Mutating a nanobody against pyridoxamine 5-phosphate oxidase

The target is pyridoxamine 5-phosphate oxidase from Actinomycetes.

Target sequence: MEPYEVTEVLNRPLSRELLARDLTRLAYVAKDGTPRNIPIGFTWNGSQIVMCTAKNAPKLPSLRRNPQVALTIDTEVHPPKLLLVRGRAELDVVDGIPEEYLQMNGSYQMTPEQRTVWEEQVHALYDGMVRIVVTPTWAKLIDFESTMPTAVEELIRRQEERQRG

Starting nanobody, numbered sequentially along the chain: QVQLQESGGGLVQAGGSLRLSCAASGSLRDILMEGWYRQAPGKQRELVAAIINGRRIKYANSVKGRFTISRDNAANTVYLQMNSLKPEDTAVYYCNVAKEHWYRPFYSYWGQGTQVTVSS

Predicted complex (target, then binder):
Amino acid sequence: MEPYEVTEVLNRPLSRELLARDLTRLAYVAKDGTPRNIPIGFTWNGSQIVMCTAKNAPKLPSLRRNPQVALTIDTEVHPPKLLLVRGRAELDVVDGIPEEYLQMNGSYQMTPEQRTVWEEQVHALYDGMVRIVVTPTWAKLIDFESTMPTAVEELIRRQEERQRG
Amino acid sequence: QVQLQESGGGLVQAGGSLRLSCAASGSLRDILMEGWYRQAPGKQRELVAAIINGRRIKYANSVKGRFTISRDNAANTVYLQMNSLKPEDTAVYYCNVAKEHWYRPFYSYWGQGTQVTVSS
């Protein structure tokens, strides 16, 4: 998939809506060669998907060995809307708390006072983190409200032919 | 879910002592931070003492040397021993547990609070 095609997909209005969410499913290959698939918070910064984790998180050695990942961002409602992304995970060890970490709890509602205490607790817990940075190299937007799978389209066409015949 | 029940607050004269207890129940795995906060009228809730990752202890400067946090692992109870109490320690004291959520930043659980009043 060419870079301009990825950019075009990711800039569609529905893609922007999905990228404004804060939860994805991260698929990666473990050290034993078998797949893992986990929920994880993310922030979209306009060009990269950023996930943040503790420096000792178990997924980090696996990502160092094999940085190829796949991500699903969806609505979990009907009709389904989802963005599929593939890319390479780059690991960036940082001091302090990444802004992306602070941004990715938007689905976790807090009052301003609760937010202030929460941010203080974040700084007390972490003196640094690892940013898992994915630059998309492949993307697919699926909107079941406005499209249907090719196999379903074929079934409908065959049924219509039978009724005319 | 975590339920927290505080006890041990009350009225005490300056220079006195109190021991606060926080009994925790429910899902107690993956605790990142546990401890005590306090809030005086018209002020923000502030950290008093915390046990971080089960190993590091942090105290507010205003209580260092006077207050001691400890944990009874068998009873799932966190204690705050408050010695040499001062009128400025008057506040509602809240127990807090910060627990890892699998897929997002941690979530904090709070007790209902217990009043500590230190008379001069």

Every structure here, and every gain, loss or lack of change, is a computational estimate rather than a measurement.

S108D, in the binder's CDR3 loop, is predicted to be deleterious. Aspartate keeps the serine's hydrogen bond to target Gln121, but binder Phe106 loses contact with target Leu125, and binder Tyr107 with target Tyr108. The larger, charged side chain may unsettle its neighbors. The starting design remains the baseline, the best design so far.

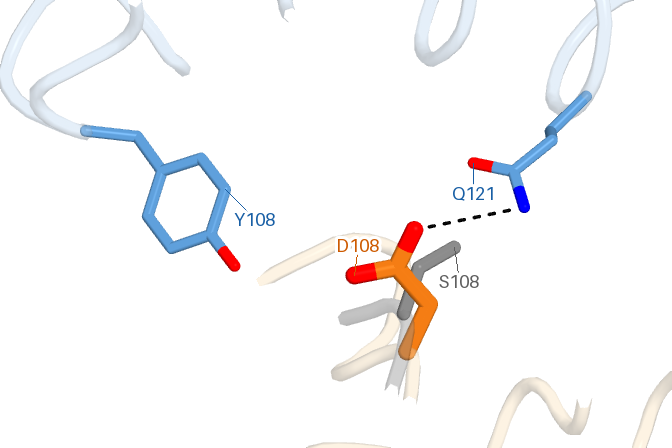
S108D beside target Tyr108 and Gln121, with the old side chain in gray, the new one in orange and target residues in blue. These views use one predicted model apiece and draw its polar contacts as dashes; only those that persist from model to model count as bonds in the text.

Y107R, one position earlier in CDR3, is favored by the calculation. Arginine lies against target Tyr108 as the tyrosine did, and a positive charge can pair well with an aromatic ring. Binder Phe106 also reaches target Tyr126, and binder Ser108 gains a backbone hydrogen bond to target Tyr108, suggesting a better-seated loop. Y107R joins the baseline.

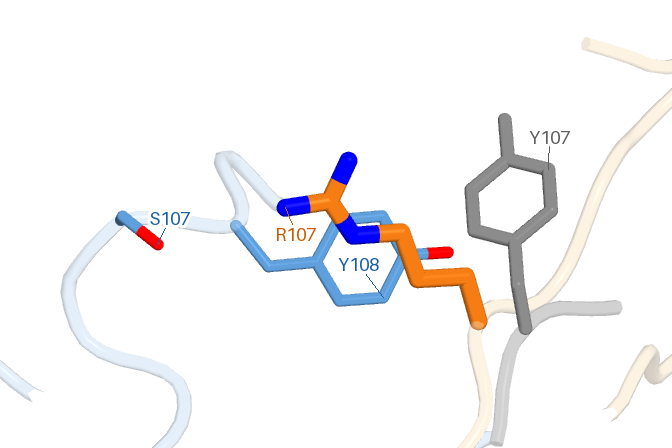
Y107R with target Ser107 and Tyr108.

The calculation disfavors A98I, near the start of CDR3. Alanine only grazes target Gln121, whereas isoleucine presses against both Gln121 and Leu125. Although some contacts form elsewhere, binder Met33 loses target Gln121, binder Tyr37 loses target Val117, and binder Phe106 loses its backbone hydrogen bond to target Trp118. The added bulk seems to displace existing interactions.

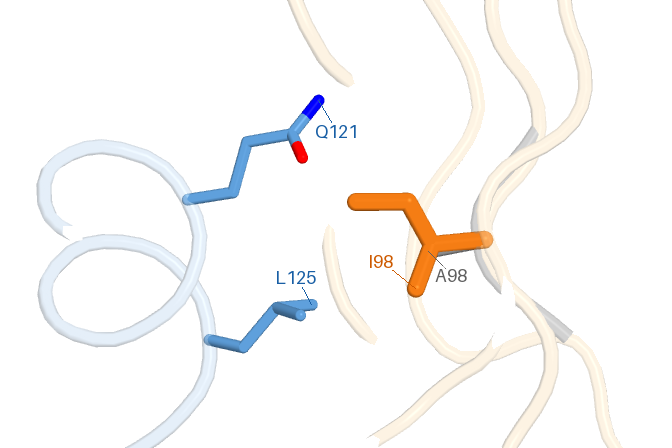
A98I with target Gln121 and Leu125, the old binder superimposed on the new pose.

Y103I, in the middle of CDR3, is predicted to be neutral. Isoleucine keeps the tyrosine's contact with target Pro39 and its backbone-to-backbone hydrogen bond with Gly41, and adds contact with Ile40. An aromatic ring appears dispensable beside this target strand. The baseline keeps Tyr103.

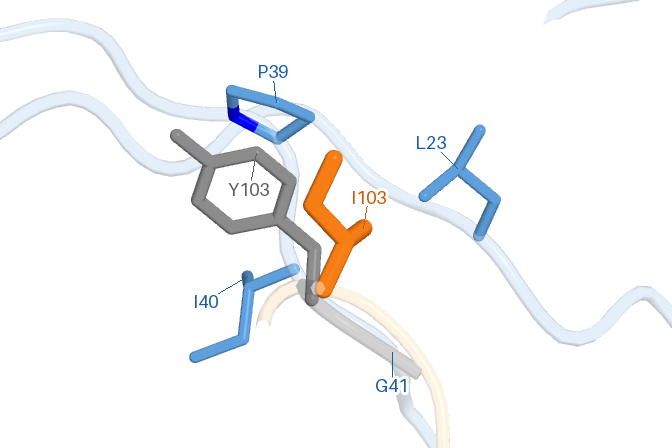
Y103I with target Leu23, Pro39, Ile40 and Gly41.

S108R is strongly disfavored by the calculation. The baseline serine hydrogen-bonds to target Gln121 and, through the backbone, to target Tyr108. With arginine, the complex cannot be modelled reliably, so there are no new contacts to interpret. A long side chain may simply lack room here.

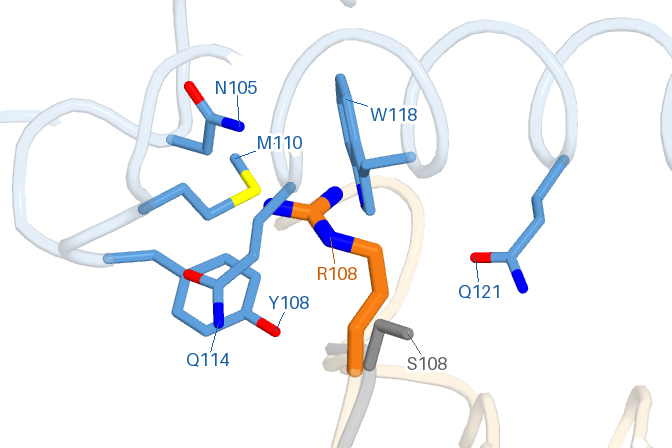
S108R superimposed on the earlier design's pose, near target Tyr108, Trp118 and Gln121.

For Y103R, the predicted effect is deleterious. Arginine touches target Leu23 but gives up the Pro39 contact and the backbone hydrogen bond to Gly41. Next door, binder Arg104 loses its salt bridge to target Asp22 and its contact with Leu23. A second consecutive positive charge may shift the loop, at a cost that new contacts elsewhere do not repay.

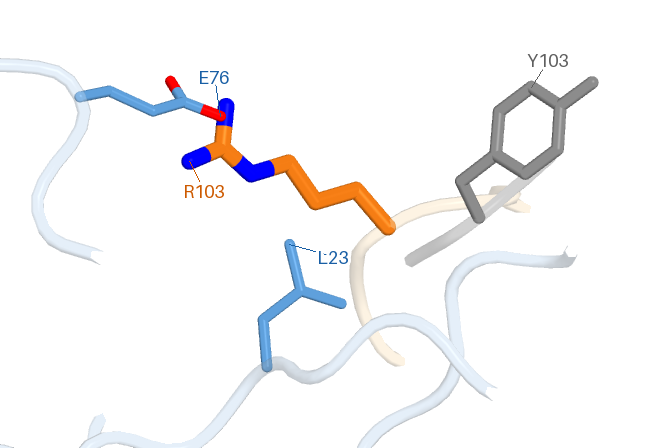
Y103R with target Leu23 and Glu76, the old binder superimposed on the new pose.

A98P is disfavored by the calculation. Proline brushes target Gln121 and Leu125, hardly different from alanine's light touch on Gln121, so the contacts do not explain the result. Proline's restricted backbone and missing amide hydrogen could play a part.

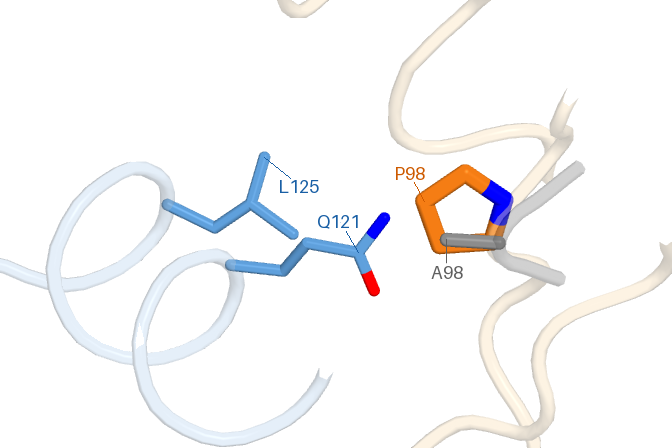
A98P with target Gln121 and Leu125.

The prediction for Y103W is neutral. Tryptophan reproduces the tyrosine's contact with target Pro39 and its backbone hydrogen bond to Gly41. As with isoleucine, a different hydrophobic shape seems to matter little while that bond survives. The baseline is unchanged.

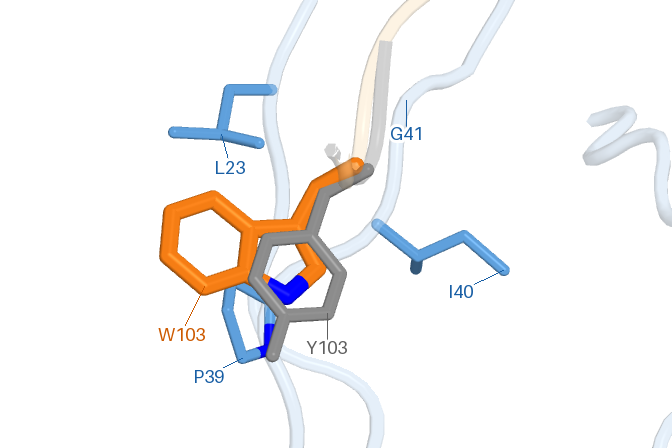
Y103W with target Leu23, Pro39, Ile40 and Gly41.

S108N is predicted to be deleterious. Asparagine still hydrogen-bonds to target Gln121, but the backbone bond to target Tyr108 disappears. Contacts reshuffle along the loop, with binder Pro105 losing target Tyr101 and binder Phe106 losing target Tyr126. Acidic, basic and uncharged replacements have all fared worse than serine, which points to size more than charge.

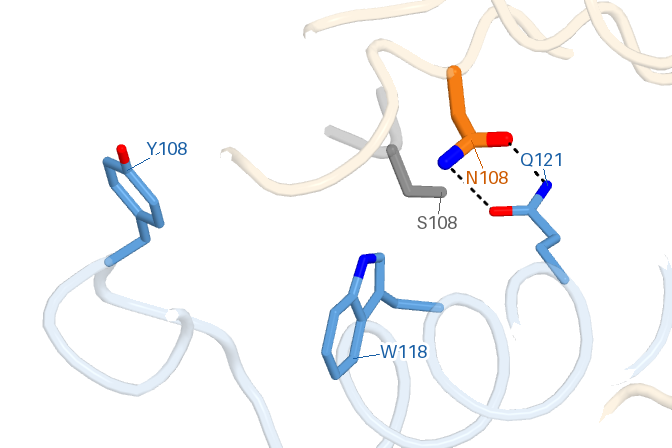
S108N with target Tyr108, Trp118 and Gln121.

The calculation disfavors the CDR3 mutation P105L. Proline nestles against target Tyr101, Met104 and Trp118, while leucine makes only glancing contact with target Met104 and Asn105. The flanking binder residues Arg104 and Phe106 lose target Leu23 and Tyr126, respectively. Hydrophobicity alone apparently cannot replace proline's compact ring.

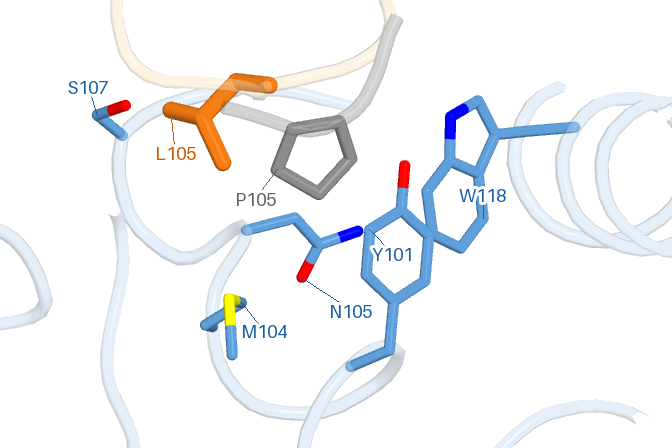
P105L with target Tyr101, Met104, Asn105 and Trp118.

Y103E is predicted to be beneficial. Glutamate keeps the backbone hydrogen bond to target Gly41, trades contact with Pro39 for Ile40, and forms a salt bridge with Lys59. Binder Trp102 picks up Pro39, though binder Phe106 loses target Tyr126. With hydrophobic replacements neutral and arginine disfavored, the complementary charge is the likely source of the gain. The baseline now carries Y103E/Y107R.

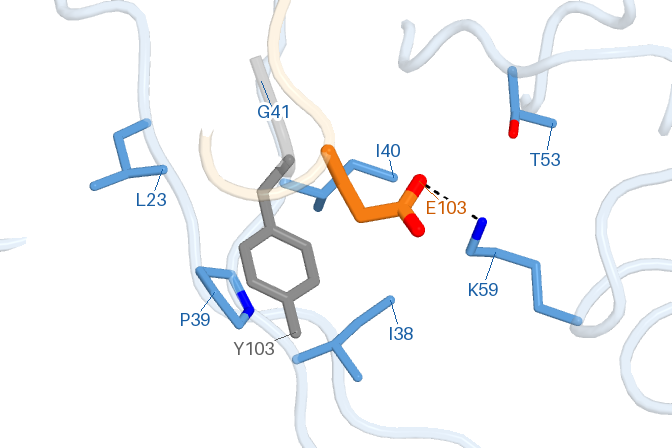
Y103E with target Pro39, Ile40, Gly41, Thr53 and Lys59.

P105I is disfavored by the calculation. Isoleucine abandons proline's partners, target Tyr101, Met104 and Trp118, and rests on Leu23 instead. Binder Glu103 loses its backbone bond to target Gly41, and binder Arg104 its salt bridge to target Asp22. Proline may therefore help hold the preceding residues in position.

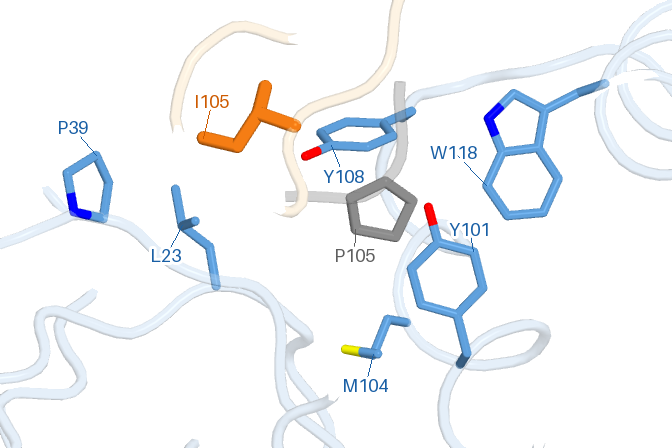
P105I with target Leu23, Tyr101, Met104 and Trp118.

A98Q is predicted to be strongly deleterious. The nanobody adopts a different pose, in which glutamine skims target Met110, Gln114 and Trp118, whereas alanine sat near Gln121. Isoleucine, proline and glutamine are all larger than alanine, so a plausible reading is that this lightly contacting position needs to stay small.

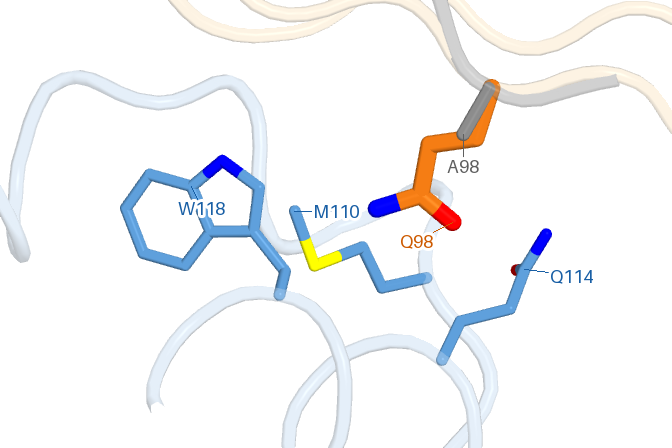
A98Q with target Met110, Gln114 and Trp118, the old binder superimposed on the new pose.

The calculation favors W102Y, also in CDR3. Tyrosine sits against target Pro39 just as tryptophan did, so the visible changes lie elsewhere: binder Glu103 gains a hydrogen bond to target Thr53, and binder Phe106 regains target Tyr126. The smaller ring may let the loop settle more closely. The baseline becomes W102Y/Y103E/Y107R.

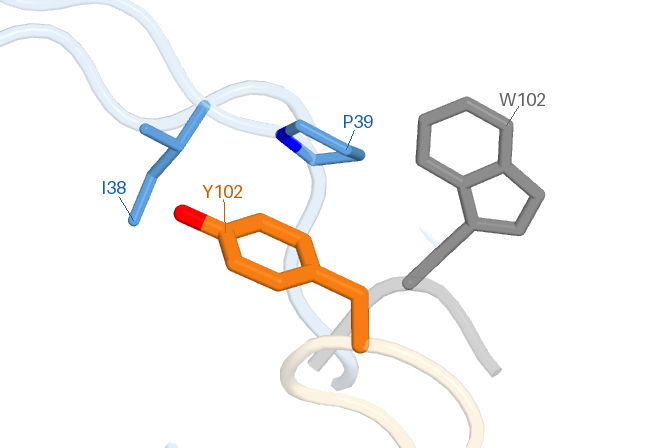
W102Y with target Ile38 and Pro39.

P105L, made in this updated baseline, is predicted to be deleterious. Leucine contacts target Asp22, Gly41 and Met104 but misses proline's aromatic partners, Tyr101 and Trp118. New contacts appear elsewhere, yet binder Glu103 loses its bond to target Gly41, and binder Arg104 loses target Asp22 and Leu23. As with isoleucine, the loop seems to slip out of alignment.

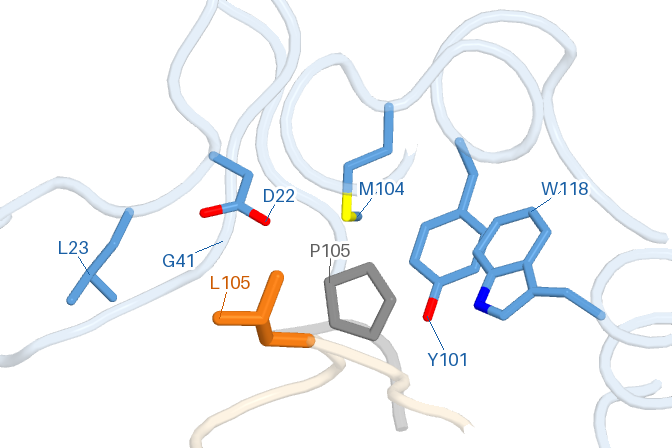
P105L with target Asp22, Gly41, Tyr101, Met104 and Trp118.

P105S is strongly disfavored by the calculation. Serine hydrogen-bonds to target Asn105 in place of proline's packing against Tyr101, Met104 and Trp118, and binder Phe106 loses target Tyr126. Serine offers neither proline's rigidity nor the nonpolar surface of leucine and isoleucine, which may explain the larger penalty.

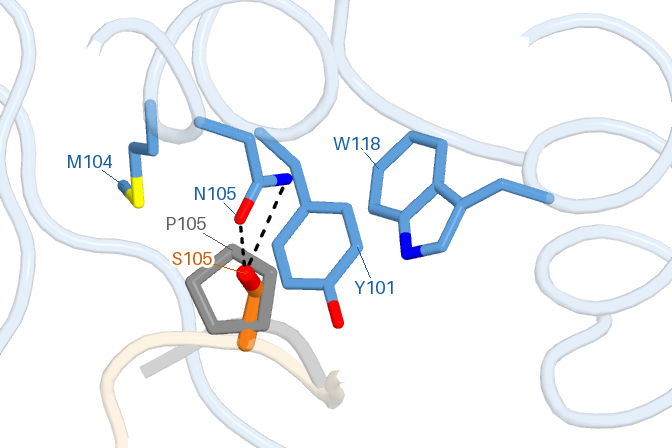
P105S with target Tyr101, Met104, Asn105 and Trp118.

For R104Y, in the middle of CDR3, the prediction is strongly deleterious. Arginine forms a salt bridge with target Asp22, lies against Leu23 and hydrogen-bonds to target Ser107. Tyrosine touches all three and adds target Gly41 and the Met104 backbone, but offers Asp22 only an uncharged hydrogen bond. Binder Glu103 also loses its backbone bond to Gly41. The extra contacts apparently cannot compensate for these two losses.

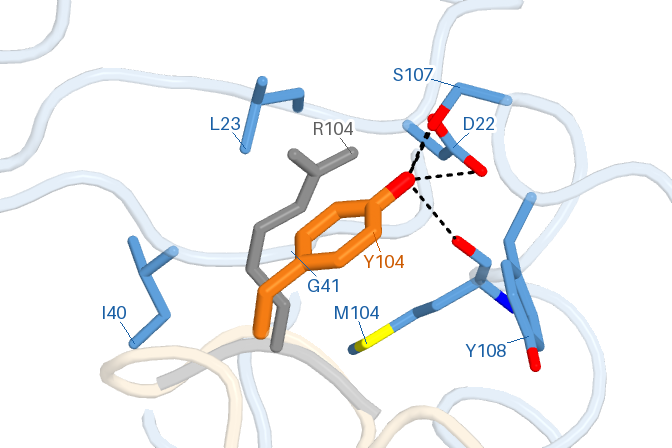
R104Y with target Asp22, Leu23, Gly41, Met104 and Ser107.

R104L is disfavored by the calculation. Leucine contacts target Leu23 and Gly41 but has no polar group for Asp22 or Ser107, and binder Phe106 loses target Tyr126. Both replacements remove the salt bridge, suggesting that the charge matters. Leucine preserves the neighboring backbone bond to Gly41, perhaps the reason it costs less than tyrosine.

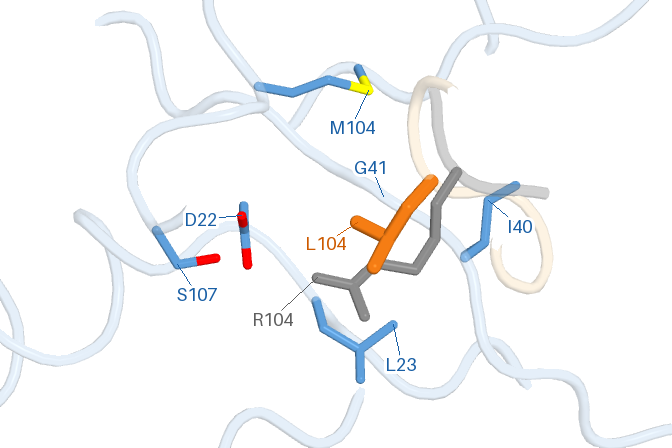
R104L with target Asp22, Leu23, Gly41 and Ser107.

The best design overall is W102Y/Y103E/Y107R, which the calculation strongly favors over the starting nanobody and models with a confident interface.

Final sequence: QVQLQESGGGLVQAGGSLRLSCAASGSLRDILMEGWYRQAPGKQRELVAAIINGRRIKYANSVKGRFTISRDNAANTVYLQMNSLKPEDTAVYYCNVAKEHYERPFRSYWGQGTQVTVSS

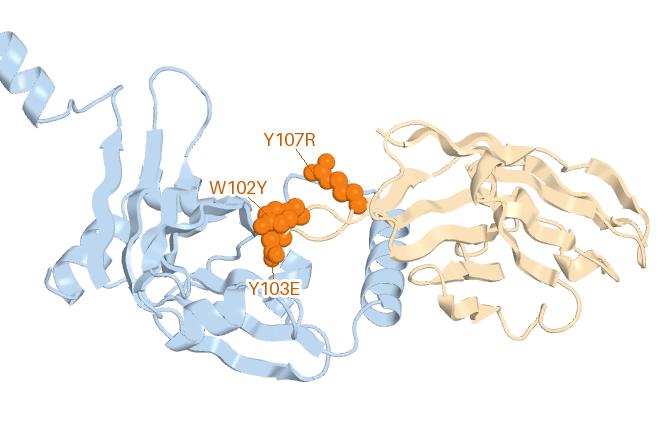
The whole final complex, with the target in pale blue, the binder in pale orange and the side chains that differ from the start as orange spheres.

Against this target, the predictions favor an interface carried mainly by binder residues 102 to 108. They prefer tyrosine to tryptophan at 102, against target Pro39. Position 103 does best with glutamate, which reaches target Lys59 and Thr53 while its backbone pairs with Gly41, and 104 with arginine, facing target Asp22. Proline is preferred at 105, against target Tyr101, Met104 and Trp118. Arginine is favored over tyrosine at 107, beside target Tyr108, and a small serine at 108, bonding to target Gln121.

Binder Phe106 contacts target Trp118, Gln121, Val122, Leu125 and Tyr126. Binder Leu32, Met33, Tyr37, Asn96 and Trp110 add contacts along the target helix bearing Val117, Gln121 and Leu125. These binder positions are not mutated here, so their importance is inferred from the models alone.

The predictions argue against enlarging binder Ala98 or Ser108, placing a positive charge at 103, removing the one at 104, or replacing Pro105. They give little reward for extra contacts that come at the expense of the backbone bond to target Gly41 or the salt bridge to target Asp22.